# Mutating a nanobody against a protein-L-isoaspartate O-methyltransferase

The site on this protein-L-isoaspartate O-methyltransferase from Halarsenatibacteraceae posed a problem of mixed chemistry. Built largely from loops, it placed prolines, valines and phenylalanines beside charged side chains and exposed backbone. A binder had to cover the nonpolar surface while offering partners to any polar groups it shielded from water.

Target sequence: MREKYRQAREEMIENQLKRRGIDDGKILEAFRQVPRHEFVPEKNRHKAYRDHPLPIGEEQTISQPYIVAYMMEKIKPEGDNRLLEVGSGCGYVLALLAEIAAEVYGVERRSSLVEMSRKNLKDLGYDLEIKHGDGTRGWSEKSPFDGIIVSAAAGKIPDHLKKQLAIGGRMIIPISRKVFQQQLVLVKRTGGGRYDTRKLNPVRFVPLLEGKE

Starting nanobody sequence: QVQLQESGGGLEQAGDSLRLSCAASGLTFGAYISGWFRQAPGKEREFVAYIIEISGTTYYTNSVKGRFTISRDNAKNTVYLQMNSLKPEDTAVYYCARVALGGAVDPDDNNPYWGQGTQVTVSS

Predicted starting complex, target first:
Amino acid sequence: MREKYRQAREEMIENQLKRRGIDDGKILEAFRQVPRHEFVPEKNRHKAYRDHPLPIGEEQTISQPYIVAYMMEKIKPEGDNRLLEVGSGCGYVLALLAEIAAEVYGVERRSSLVEMSRKNLKDLGYDLEIKHGDGTRGWSEKSPFDGIIVSAAAGKIPDHLKKQLAIGGRMIIPISRKVFQQQLVLVKRTGGGRYDTRKLNPVRFVPLLEGKE
Amino acid sequence: QVQLQESGGGLEQAGDSLRLSCAASGLTFGAYISGWFRQAPGKEREFVAYIIEISGTTYYTNSVKGRFTISRDNAKNTVYLQMNSLKPEDTAVYYCARVALGGAVDPDDNNPYWGQGTQVTVSS
């Protein structure tokens, strides 16, 4: 079982990541270490390494491997970093970040996903803090963050998240331009109220909703 | 290939009700959002409502809140738009749309998928 998935995971790294220009060694090694198939239901494990998102139960998906790697590369994680994922879902991206950075935090609005992600991460030996909360408000008590990944699309860049970036910190976030039209945006905090933004590739994520469930 | 088929359009009086249906076929494995848009003569296509298929979360444009309800029958792979208290300004061609969630947008992807539209006419 583990040997079978090890080869599938190496093929994912080679064919879906490296061939598409993902070349950061820390990120590639994180993908090698984290067993993506452990984050999906048993019935879907044989599809875990395919080049697309998968349903994970609890009315959610695990994101496409390439888009996860691309977003991680854009925030440039380092070993001494403090990182946040908004919309942490099944915990897969949190585990990937934890292979690189010292402090990794997640915010998830659905209590069932918080429970699922905590179990997935504990079973694999990760001890990470996940807040059941409104993702648009980030996690101010743990800020500032050197990097923020937002795994859901917002109508605009949330002010709370921008303010929680450290100077030099980066946020990658899908922004809805029109219904069903989203574009990744990279935000870099350059000073005490100054931010640079860049528009990147089109994407499709679930909406970032206020509140919690 | 995903195909969407709208039905249920027609001619109604102001104040009446109408239910539109959108049946999807040719589905691929994935997570989707389904929605309704409408286009009145001489105007741009505008958003009406969407439903996140897996969670049931809904959103409505302000002009239809409280009057229209979007819902989904998972067994029939069909999305509905229940239109109550119809007004003449609801007159439009109604299109259903479906978008696969997650990941980068592939240039060869016909996503969102659109139906052919169904006419709704509301007389005063």
């Amino acid at each position: 079982m583990r040997e079978k998935y090890r080869q599938a995971r190496e093929e994912m790294i080679e064919n879906q990541l490296k061939r598409r220009g993902i070349d950061d060694g820390k990120i590639l090694e994180a993908f090698r270490q984290v067993p993506r198939h452990e984050f999906v239901p048993e019935k879907n494990r044989h599809k875990a390494y395919r080049d697309h998102p998968l349903p994970i139960g609890e009315e959610q998906t695990i994101s496409q491997p390439y888009i996860v790697a691309y977003m991680m590369e854009k925030i440039k994680p380092e070993g001494d970093n403090r990182l946040l994922e908004v919309g942490s879902g099944c915990g897969y991206v949190l585990a990937l970040l934890a292979e690189i950075a010292a402090e990794v935090y997640g915010v998830e609005r659905r209590s069932s996903l918080v429970e699922m992600s905590r179990k997935n991460l504990k079973d694999l030996g990760y001890d990470l803090e996940i807040k059941h909360g409104d993702g648009t408000r980030g996690w101010s008590e743990k800020s500032p963050f050197d990097g923020i990944i937002v795994s859901a699309a917002a109508g605009k860049i949330p002010d709370h998240l921008k303010k929680q970036l450290a100077i030099g910190g980066r946020m990658i976030i899908p922004i809805s331009r029109k219904v069903f039209q989203q574009q990744l945006v990279l935000v870099k905090r350059t000073g005490g109220g100054r931010y640079d933004t860049r528009k990147l590739n089109p994407v499709r994520f679930v909406p970032l909703l206020e509140g919690k469930e | 290939q995903v195909q969407l088929q709208e039905s249920g359009g027609g001619l109604e009086q102001a104040g009446d009700s109408l239910r539109l249906s959108c049946a999807a076929s040719g589905l691929t494995f994935g997570a989707y959002i389904s929605g309704w848009f409408r286009q009145a003569p001489g105007k741009e296509r505008e958003f009406v409502a969407y439903i996140i298929e897996i969670s049931g979360t809904t959103y409505y444009t302000n002009s239809v809140k409280g009057r229209f309800t979007i819902s989904r029958d998972n067994a029939k792979n069909t999305v509905y738009l229940q239109m109550n208290s119809l007004k003449p300004e609801d007159t439009a061609v109604y299109y259903c749309a479906r978008v696969a969630l997650g990941g980068a947008v592939d240039p060869d992807d016909n996503n969102p998928y659109w139906g052919q539209g169904t006419q709704v006419t509301v007389s005063s």

Structures and binding changes alike came from a computational model of the interface, and none was measured. Numbering runs sequentially along each chain, without an antibody scheme, and residues belong to the binder unless labelled as the target's.

Initially, the nanobody's third binding loop, CDR3, ran along target residues 202 to 206. CDR1 met target Leu54, Pro55 and Phe180, CDR2 reached target Glu59, and framework aromatics lay against target Val179 and Phe180. At each step, a script applied mutations to the running best.

## Step 1

With p.Gly35Ser + p.Gly103Ala + p.Asn111Ser, the design ranked lower than the start and was dropped. Gly35 had grazed target Phe180, while Gly103 and Asn111 had hydrogen-bonded through their backbones to target Arg204. The variant could not be placed reliably, so the loss could not be traced to one mutation.

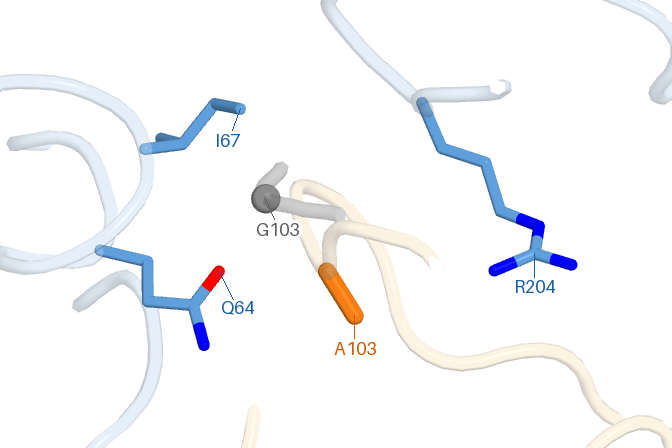
Binder p.Gly103Ala is shown with target Gln64, Ile67 and Arg204 (old side chain gray, new orange, target blue). The close-ups each come from a single predicted structure, whose polar contacts are dashed; the text follows the consensus of the predictions, so the two can differ.

## Step 2

Computed binding went down with p.Val105Gln, and the starting design was retained. In CDR3, Val105 had rested against target Pro202, Val203 and Arg204, making a backbone hydrogen bond to the proline. The variant had no dependable structure, but a longer, polar amide plausibly suited this largely nonpolar contact poorly.

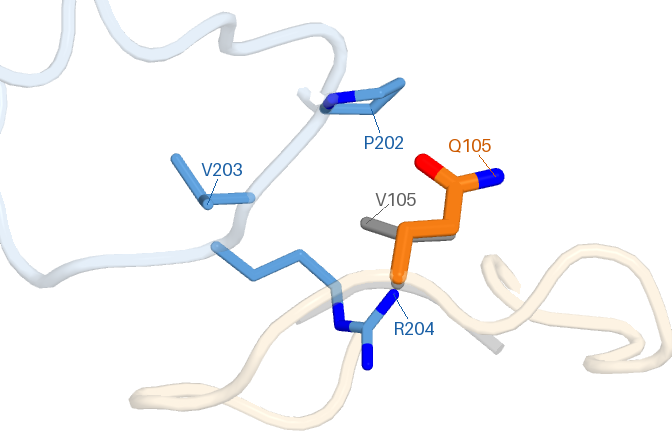
Binder p.Val105Gln is shown with target Pro202, Val203 and Arg204.

## Step 3

The combination p.Ile54Leu + p.Ala100Leu + p.Gly103Met came out ahead in the prediction and became the running best. In CDR3, Leu100 and Met103 both reached target Pro53. Met103 also met target Gln64 and kept its backbone bond to target Arg204, while Gly102 gained one to target Gln64. In CDR2, Leu54 held target Glu59 but lost target Gln60. Covering the proline ring with nonpolar side chains may have driven the gain, although no mutation was isolated.

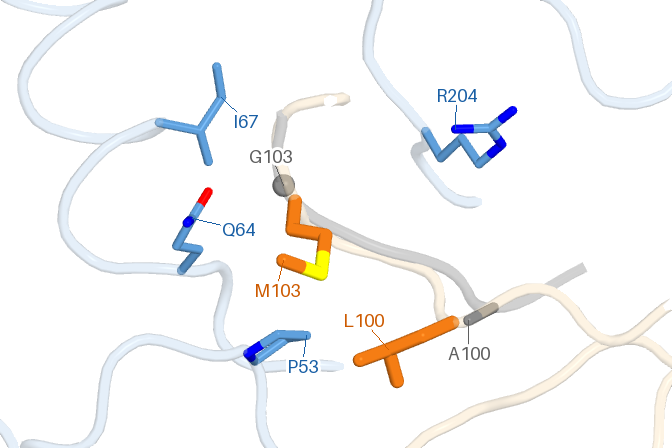
Binder p.Gly103Met + p.Ala100Leu appears with target Pro53, Gln64, Ile67 and Arg204.

## Step 4

After p.Ser55Thr + p.Val99Phe + p.Leu101Tyr, the ranking was about the same, and nothing was carried forward. Tyr101 extended the leucine's contact with target Val206 to target Thr61 and Arg204, and Phe99 kept the valine's partners. However, Thr55 lacked the serine's hydrogen bond to target Glu59, and Leu100 left target Pro53. Gains and losses may have cancelled.

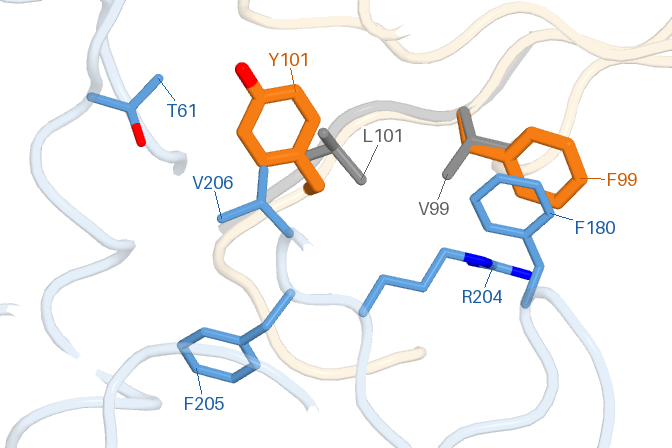
Binder p.Leu101Tyr + p.Val99Phe appears with target Thr61, Phe180, Arg204 and Val206.

## Step 5

By the model, p.Gly102Arg made the nanobody less likely to bind, and it was discarded. Gly102 had joined CDR3 to the backbones of target Gln64 and Arg204. No trustworthy arrangement emerged for the variant; arginine was probably too long, or too costly to bury, where the chains approached so closely.

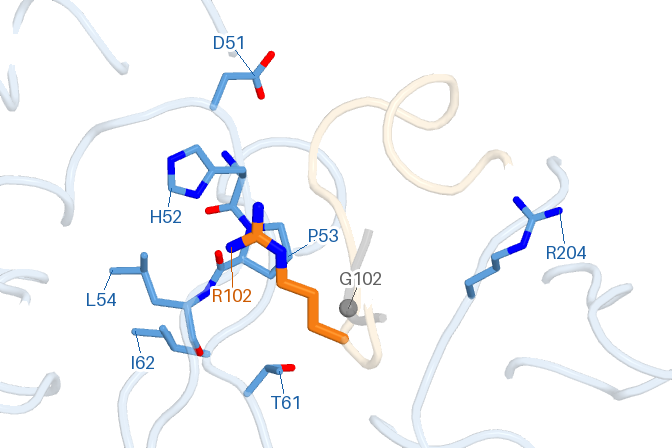
Binder p.Gly102Arg is laid onto the earlier pose, near target Pro53, Thr61 and Arg204.

## Step 6

The pair p.Val99Ile + p.Val105Ala left computed binding essentially level and was not kept. Ile99 still touched target Phe180 and Arg204, and Ala105 preserved the valine's contacts, including the backbone bond to target Pro202. Elsewhere, Thr57 gained a hydrogen bond to target Glu59, while Ala104 and Pro112 lost contacts. A small nonpolar residue appeared sufficient at position 105.

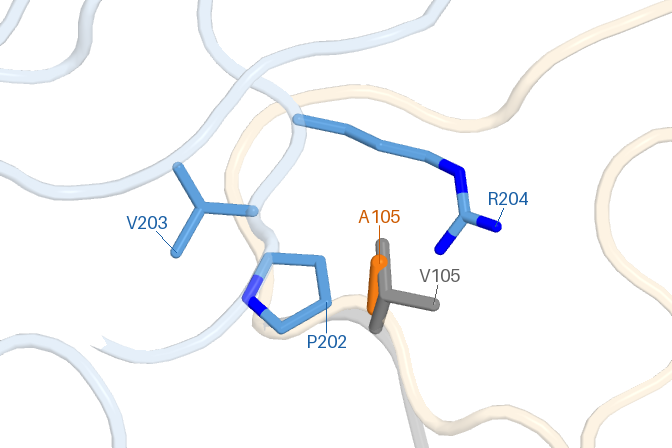
Binder p.Val105Ala is shown with target Pro202, Val203 and Arg204.

## Step 7

The variant p.Tyr50Leu + p.Pro112Tyr came out behind in the prediction and was set aside. Tyr50 in CDR2 had covered target Val179 and Phe180, and Pro112 in CDR3 had met target Arg204. Removing one aromatic ring or adding the other could have disturbed the fit, but the modelled complex was too uncertain to tell.

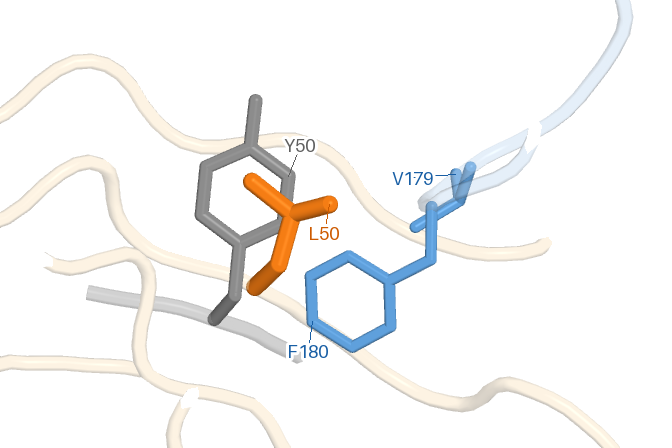
Binder p.Tyr50Leu is shown with target Val179 and Phe180.

## Step 8

On its own, p.Ile33Met ranked higher and entered the running best. This CDR1 residue contacted target Phe180 before and after. Around it, Ala31 gained target Thr61 and Asn111 settled against target Arg204, while Tyr50 drew back from target Val179 and Phe180. Unbranched, flexible methionine may have adapted better to the ring, letting neighboring loops adjust.

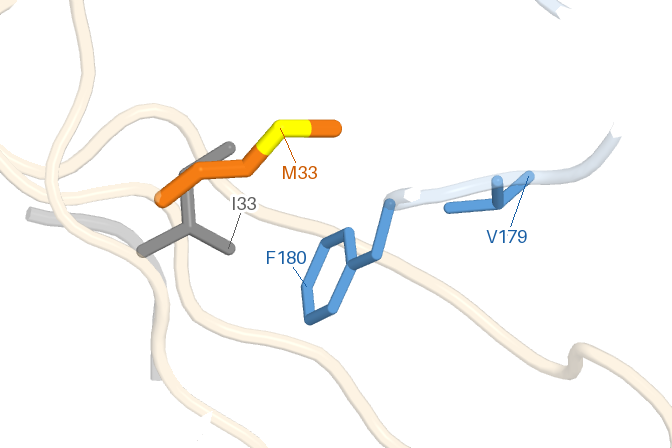
Binder p.Ile33Met is shown with target Val179 and Phe180.

## Step 9

Computed binding fell with p.Tyr50Gln + p.Gly102Ala + p.Asn111Asp, so the running best stood. Ala102 kept both backbone bonds and added target Pro53 and Ser63, Asp111 replaced the asparagine's contacts to target Arg204 with a salt bridge, and position 50 remained peripheral. These contacts did not explain the decline, though polar glutamine may have been a poor neighbor for target Val179 and Phe180.

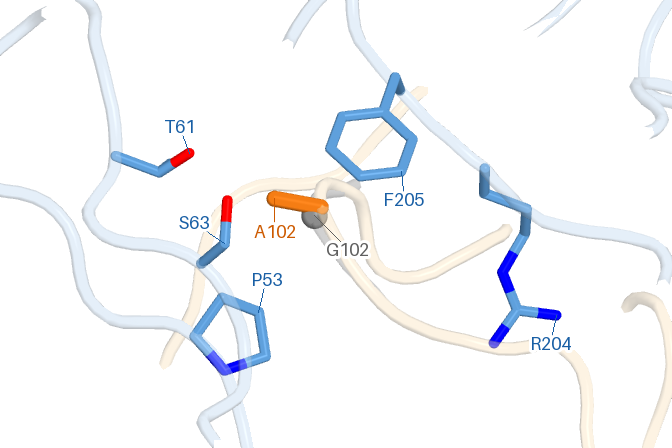
Binder p.Gly102Ala appears with target Pro53, Thr61, Ser63 and Arg204.

## Step 10

With p.Gly35Trp + p.Gly102Thr, the design ranked far lower and was dropped. Gly35 had lain near target Phe180, and Gly102 against the backbones of target Gln64 and Arg204. A bulky indole, or threonine's branch next to the backbone, could have caused crowding. Without a reliable structure, both explanations remained conjecture.

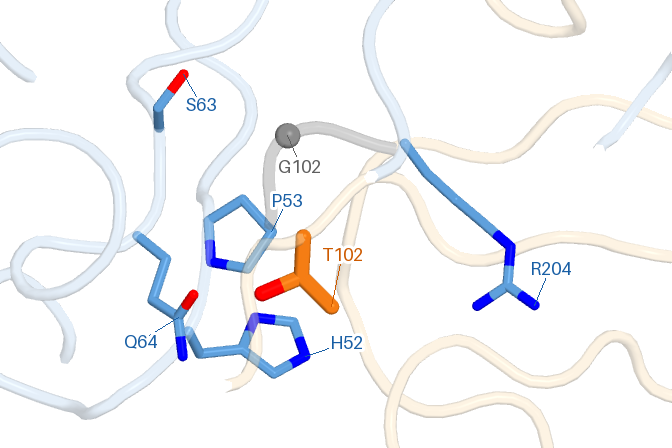
Binder p.Gly102Thr is laid onto the earlier pose, near target Ser63, Gln64 and Arg204.

## Step 11

The prediction scarcely moved for p.Leu54Thr + p.Gly102Asn, and neither mutation was adopted. Asn102 retained the glycine's backbone bonds, touched target Thr61 and Phe205, and added hydrogen bonds to target Ser63 and the backbone of target Val206. Thr54 stayed against target Glu59, but Ser55 no longer rested there, nor Asn111 on target Arg204. Asparagine seemed to fit, without net benefit in this pairing.

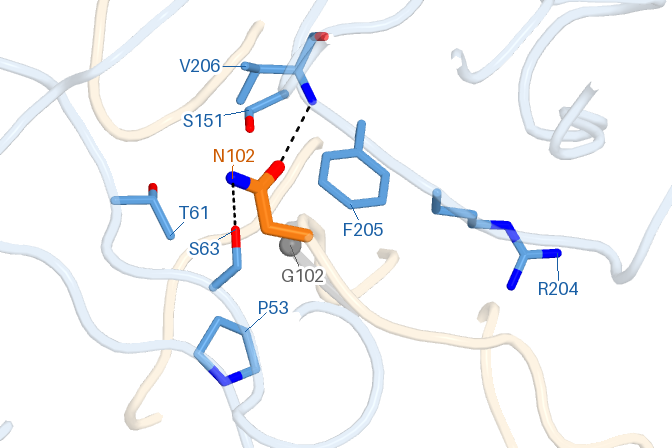
Binder p.Gly102Asn appears with target Thr61, Ser63, Phe205 and Val206.

## Step 12

Computed binding went up with p.Phe29Leu + p.Pro112Leu, and both were carried forward. In CDR1, Leu29 kept target Asn44 and Pro55 but gave up target Lys47, His52 and Leu54. Leu112 settled on target Phe180, which proline had only brushed. Tyr50 regained target Val179, and Asp109 formed a salt bridge with target Arg204 as Asn111 stopped lying against it. These gains may have outweighed the smaller CDR1 footprint, though the mutations were not tested separately.

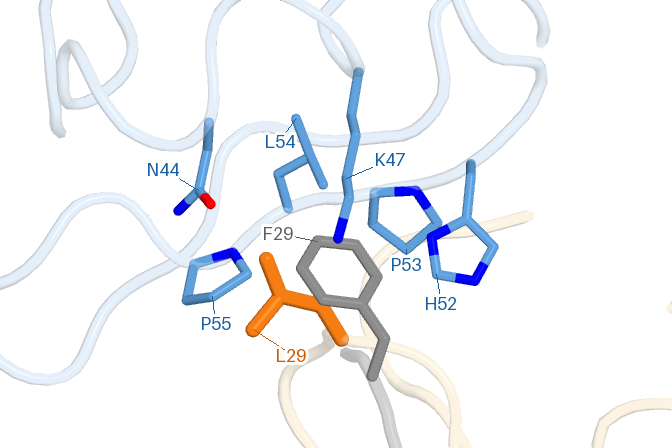
Binder p.Phe29Leu appears with target Asn44, Lys47, His52, Leu54 and Pro55.

## Step 13

The variant p.Gly30Ala + p.Tyr50Asp was less likely to bind, by the model, and was rejected. Ala30 made only glancing contacts around target Pro55, and Asp50 lost the tyrosine's hold on target Val179. Met33 shifted from target Phe180 to that valine, while Leu29 and Phe47 lost contacts. Placing a charge beside this nonpolar patch was a plausible cause, although the alanine could have contributed.

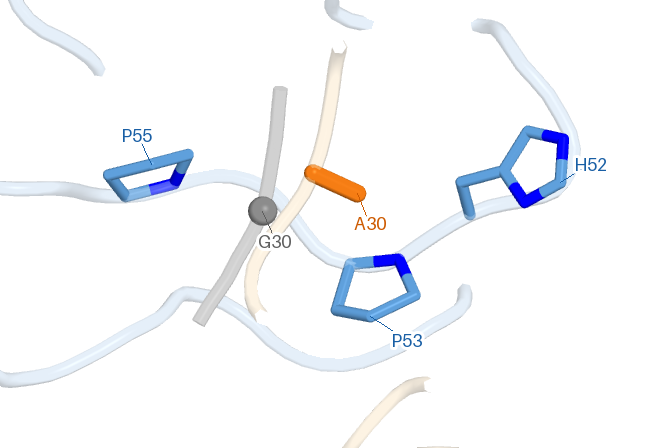
Binder p.Gly30Ala is shown with target His52, Pro53 and Pro55.

## Step 14

Together, p.Ala31Ser + p.Val99Ala + p.Gly102Asn ranked higher and became the running best. Asn102 kept both backbone bonds, touched target Ser63 and Phe205, and hydrogen-bonded to target Thr61 and the backbone of target Val206. Ala99 still reached target Phe180 and Arg204, whereas Ser31 eased away from target Thr61. The compact amide appeared suited to its polar surroundings, but given the level result in step 11, any benefit probably depended on context.

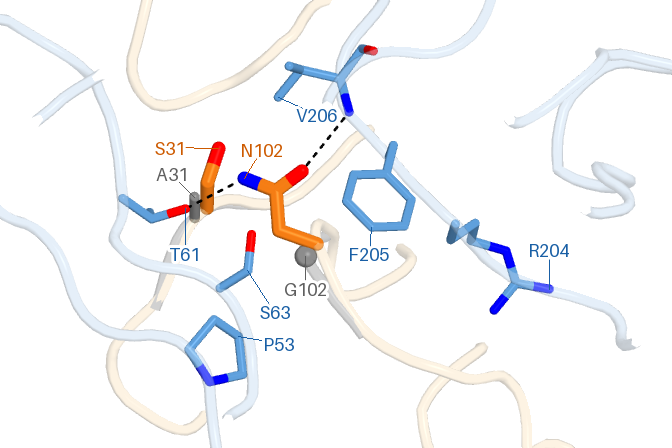
Binder p.Gly102Asn + p.Ala31Ser appears with target Thr61, Ser63, Phe205 and Val206.

## Step 15

The set p.Gly30Asn + p.Tyr50Trp + p.Ala97Val came out far behind in the prediction and was discarded. Trp50 kept target Val179 and added target Pro207, Val97 stayed on target Phe180, and Asn30 remained marginal. However, Leu29 left target Pro55, and Asp109 lost its salt bridge. Three larger residues may have displaced the loops, although the contacts only partly explained so large a fall.

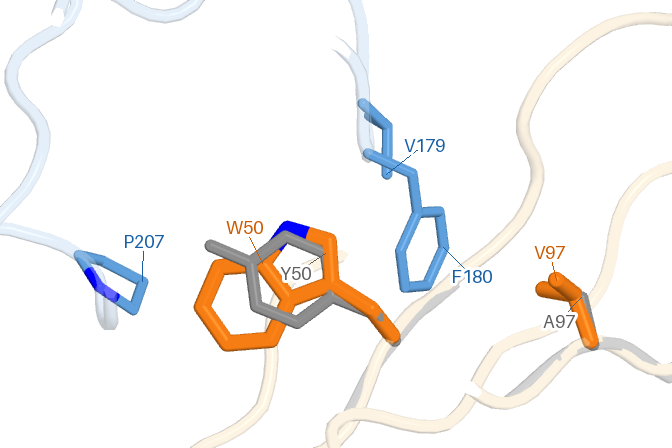
Binder p.Tyr50Trp + p.Ala97Val appears with target Val179, Phe180 and Pro207.

## Step 16

Computed binding held about steady with p.Met33Leu, so methionine stayed. Leucine maintained the contact with target Phe180, which Trp114 now also reached. Position 33 seemed to accept either nonpolar side chain, perhaps because both lack isoleucine's branch beside the backbone.

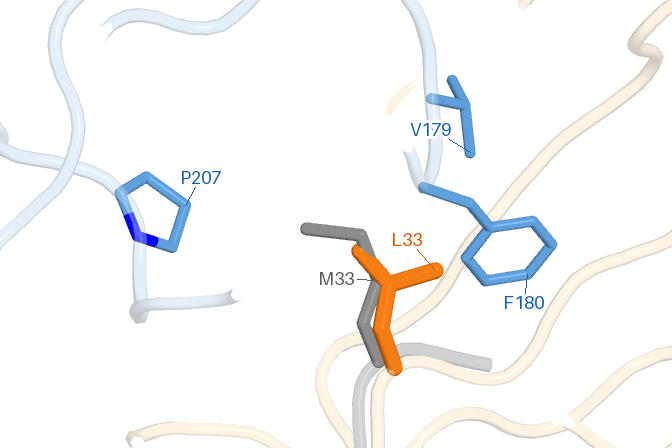
Binder p.Met33Leu is shown with target Val179, Phe180 and Pro207.

## Step 17

With p.Leu29Lys + p.Arg98Ser + p.Asp109Asn, the design roughly tied the running best and did not replace it. Lys29 still lay against target Pro55, presumably through its hydrocarbon stem, and Ser98 only skimmed target Phe180. Asn109 lost the salt bridge to target Arg204, but new hydrogen bonds from Asn110 to that arginine may have compensated.

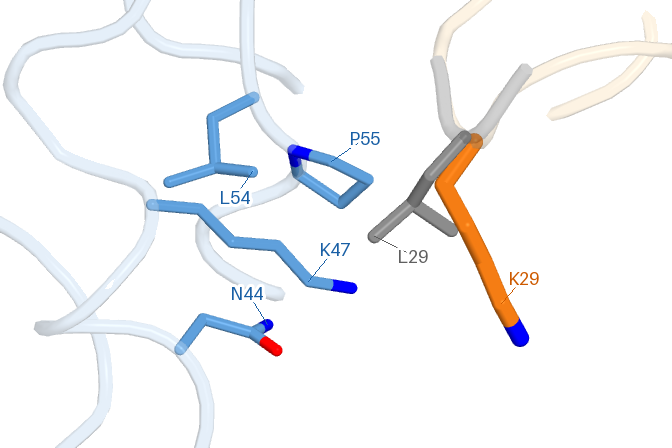
Binder p.Leu29Lys appears with target Asn44, Lys47, Leu54 and Pro55.

## Step 18

Computed binding dropped sharply with p.Leu29Phe + p.Leu100Ser + p.Leu112Ser, and the set was rejected. Phe29 added target His52 and Leu54. In CDR3, Ser100 gave up target Pro53 while gaining a backbone bond to target Arg204, and Ser112 lost target Phe180 and Arg204. Phe37, Leu101 and Asn102 also shed contacts. Small polar serines probably could not replace the leucines' nonpolar cover, although no mutation was isolated.

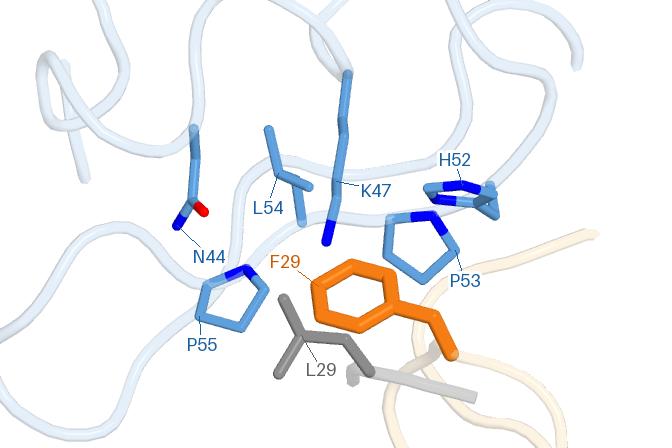
Binder p.Leu29Phe appears with target His52, Leu54 and Pro55.

## The final design and what the target favored

The best design came from step 14 and ranked far higher than the start, with a confidently predicted interface. It carried p.Phe29Leu + p.Ala31Ser + p.Ile33Met + p.Ile54Leu + p.Val99Ala + p.Ala100Leu + p.Gly102Asn + p.Gly103Met + p.Pro112Leu.

Final sequence: QVQLQESGGGLEQAGDSLRLSCAASGLTLGSYMSGWFRQAPGKEREFVAYIIELSGTTYYTNSVKGRFTISRDNAKNTVYLQMNSLKPEDTAVYYCARALLNMAVDPDDNNLYWGQGTQVTVSS

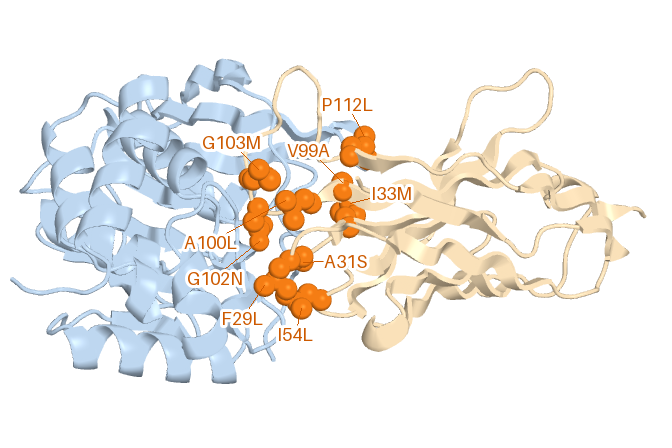
The final complex shows the target in pale blue, the binder in pale orange and the changed side chains as orange spheres.

The predictions favored a CDR3 whose residues 102 to 105 hydrogen-bonded through their backbone to target Gln64, Pro202 and Arg204. Position 102 suited glycine or asparagine, and position 105 valine or alanine. Leu100 and Met103 supplied nonpolar cover for target Pro53, while Asp109 or Asn110 offered target Arg204 a polar partner.

Around target Val179 and Phe180, the predictions favored a largely nonpolar enclosure: methionine or leucine at 33, Phe37 and Phe47 from the framework, Tyr50 and Leu112. Position 99 tolerated nonpolar residues of varied size, and position 29 did not need an aromatic ring.

The clearest changes to avoid, each tested alone, were arginine at 102 and glutamine at 105. Evidence from combined mutations also argued against replacing Gly30, Gly35 or Tyr50, placing threonine at 102, or exchanging the leucines at 100 and 112 for serine. Overall, the predictions favored side chains matched to the local space and polarity, with the CDR3 backbone bonds preserved.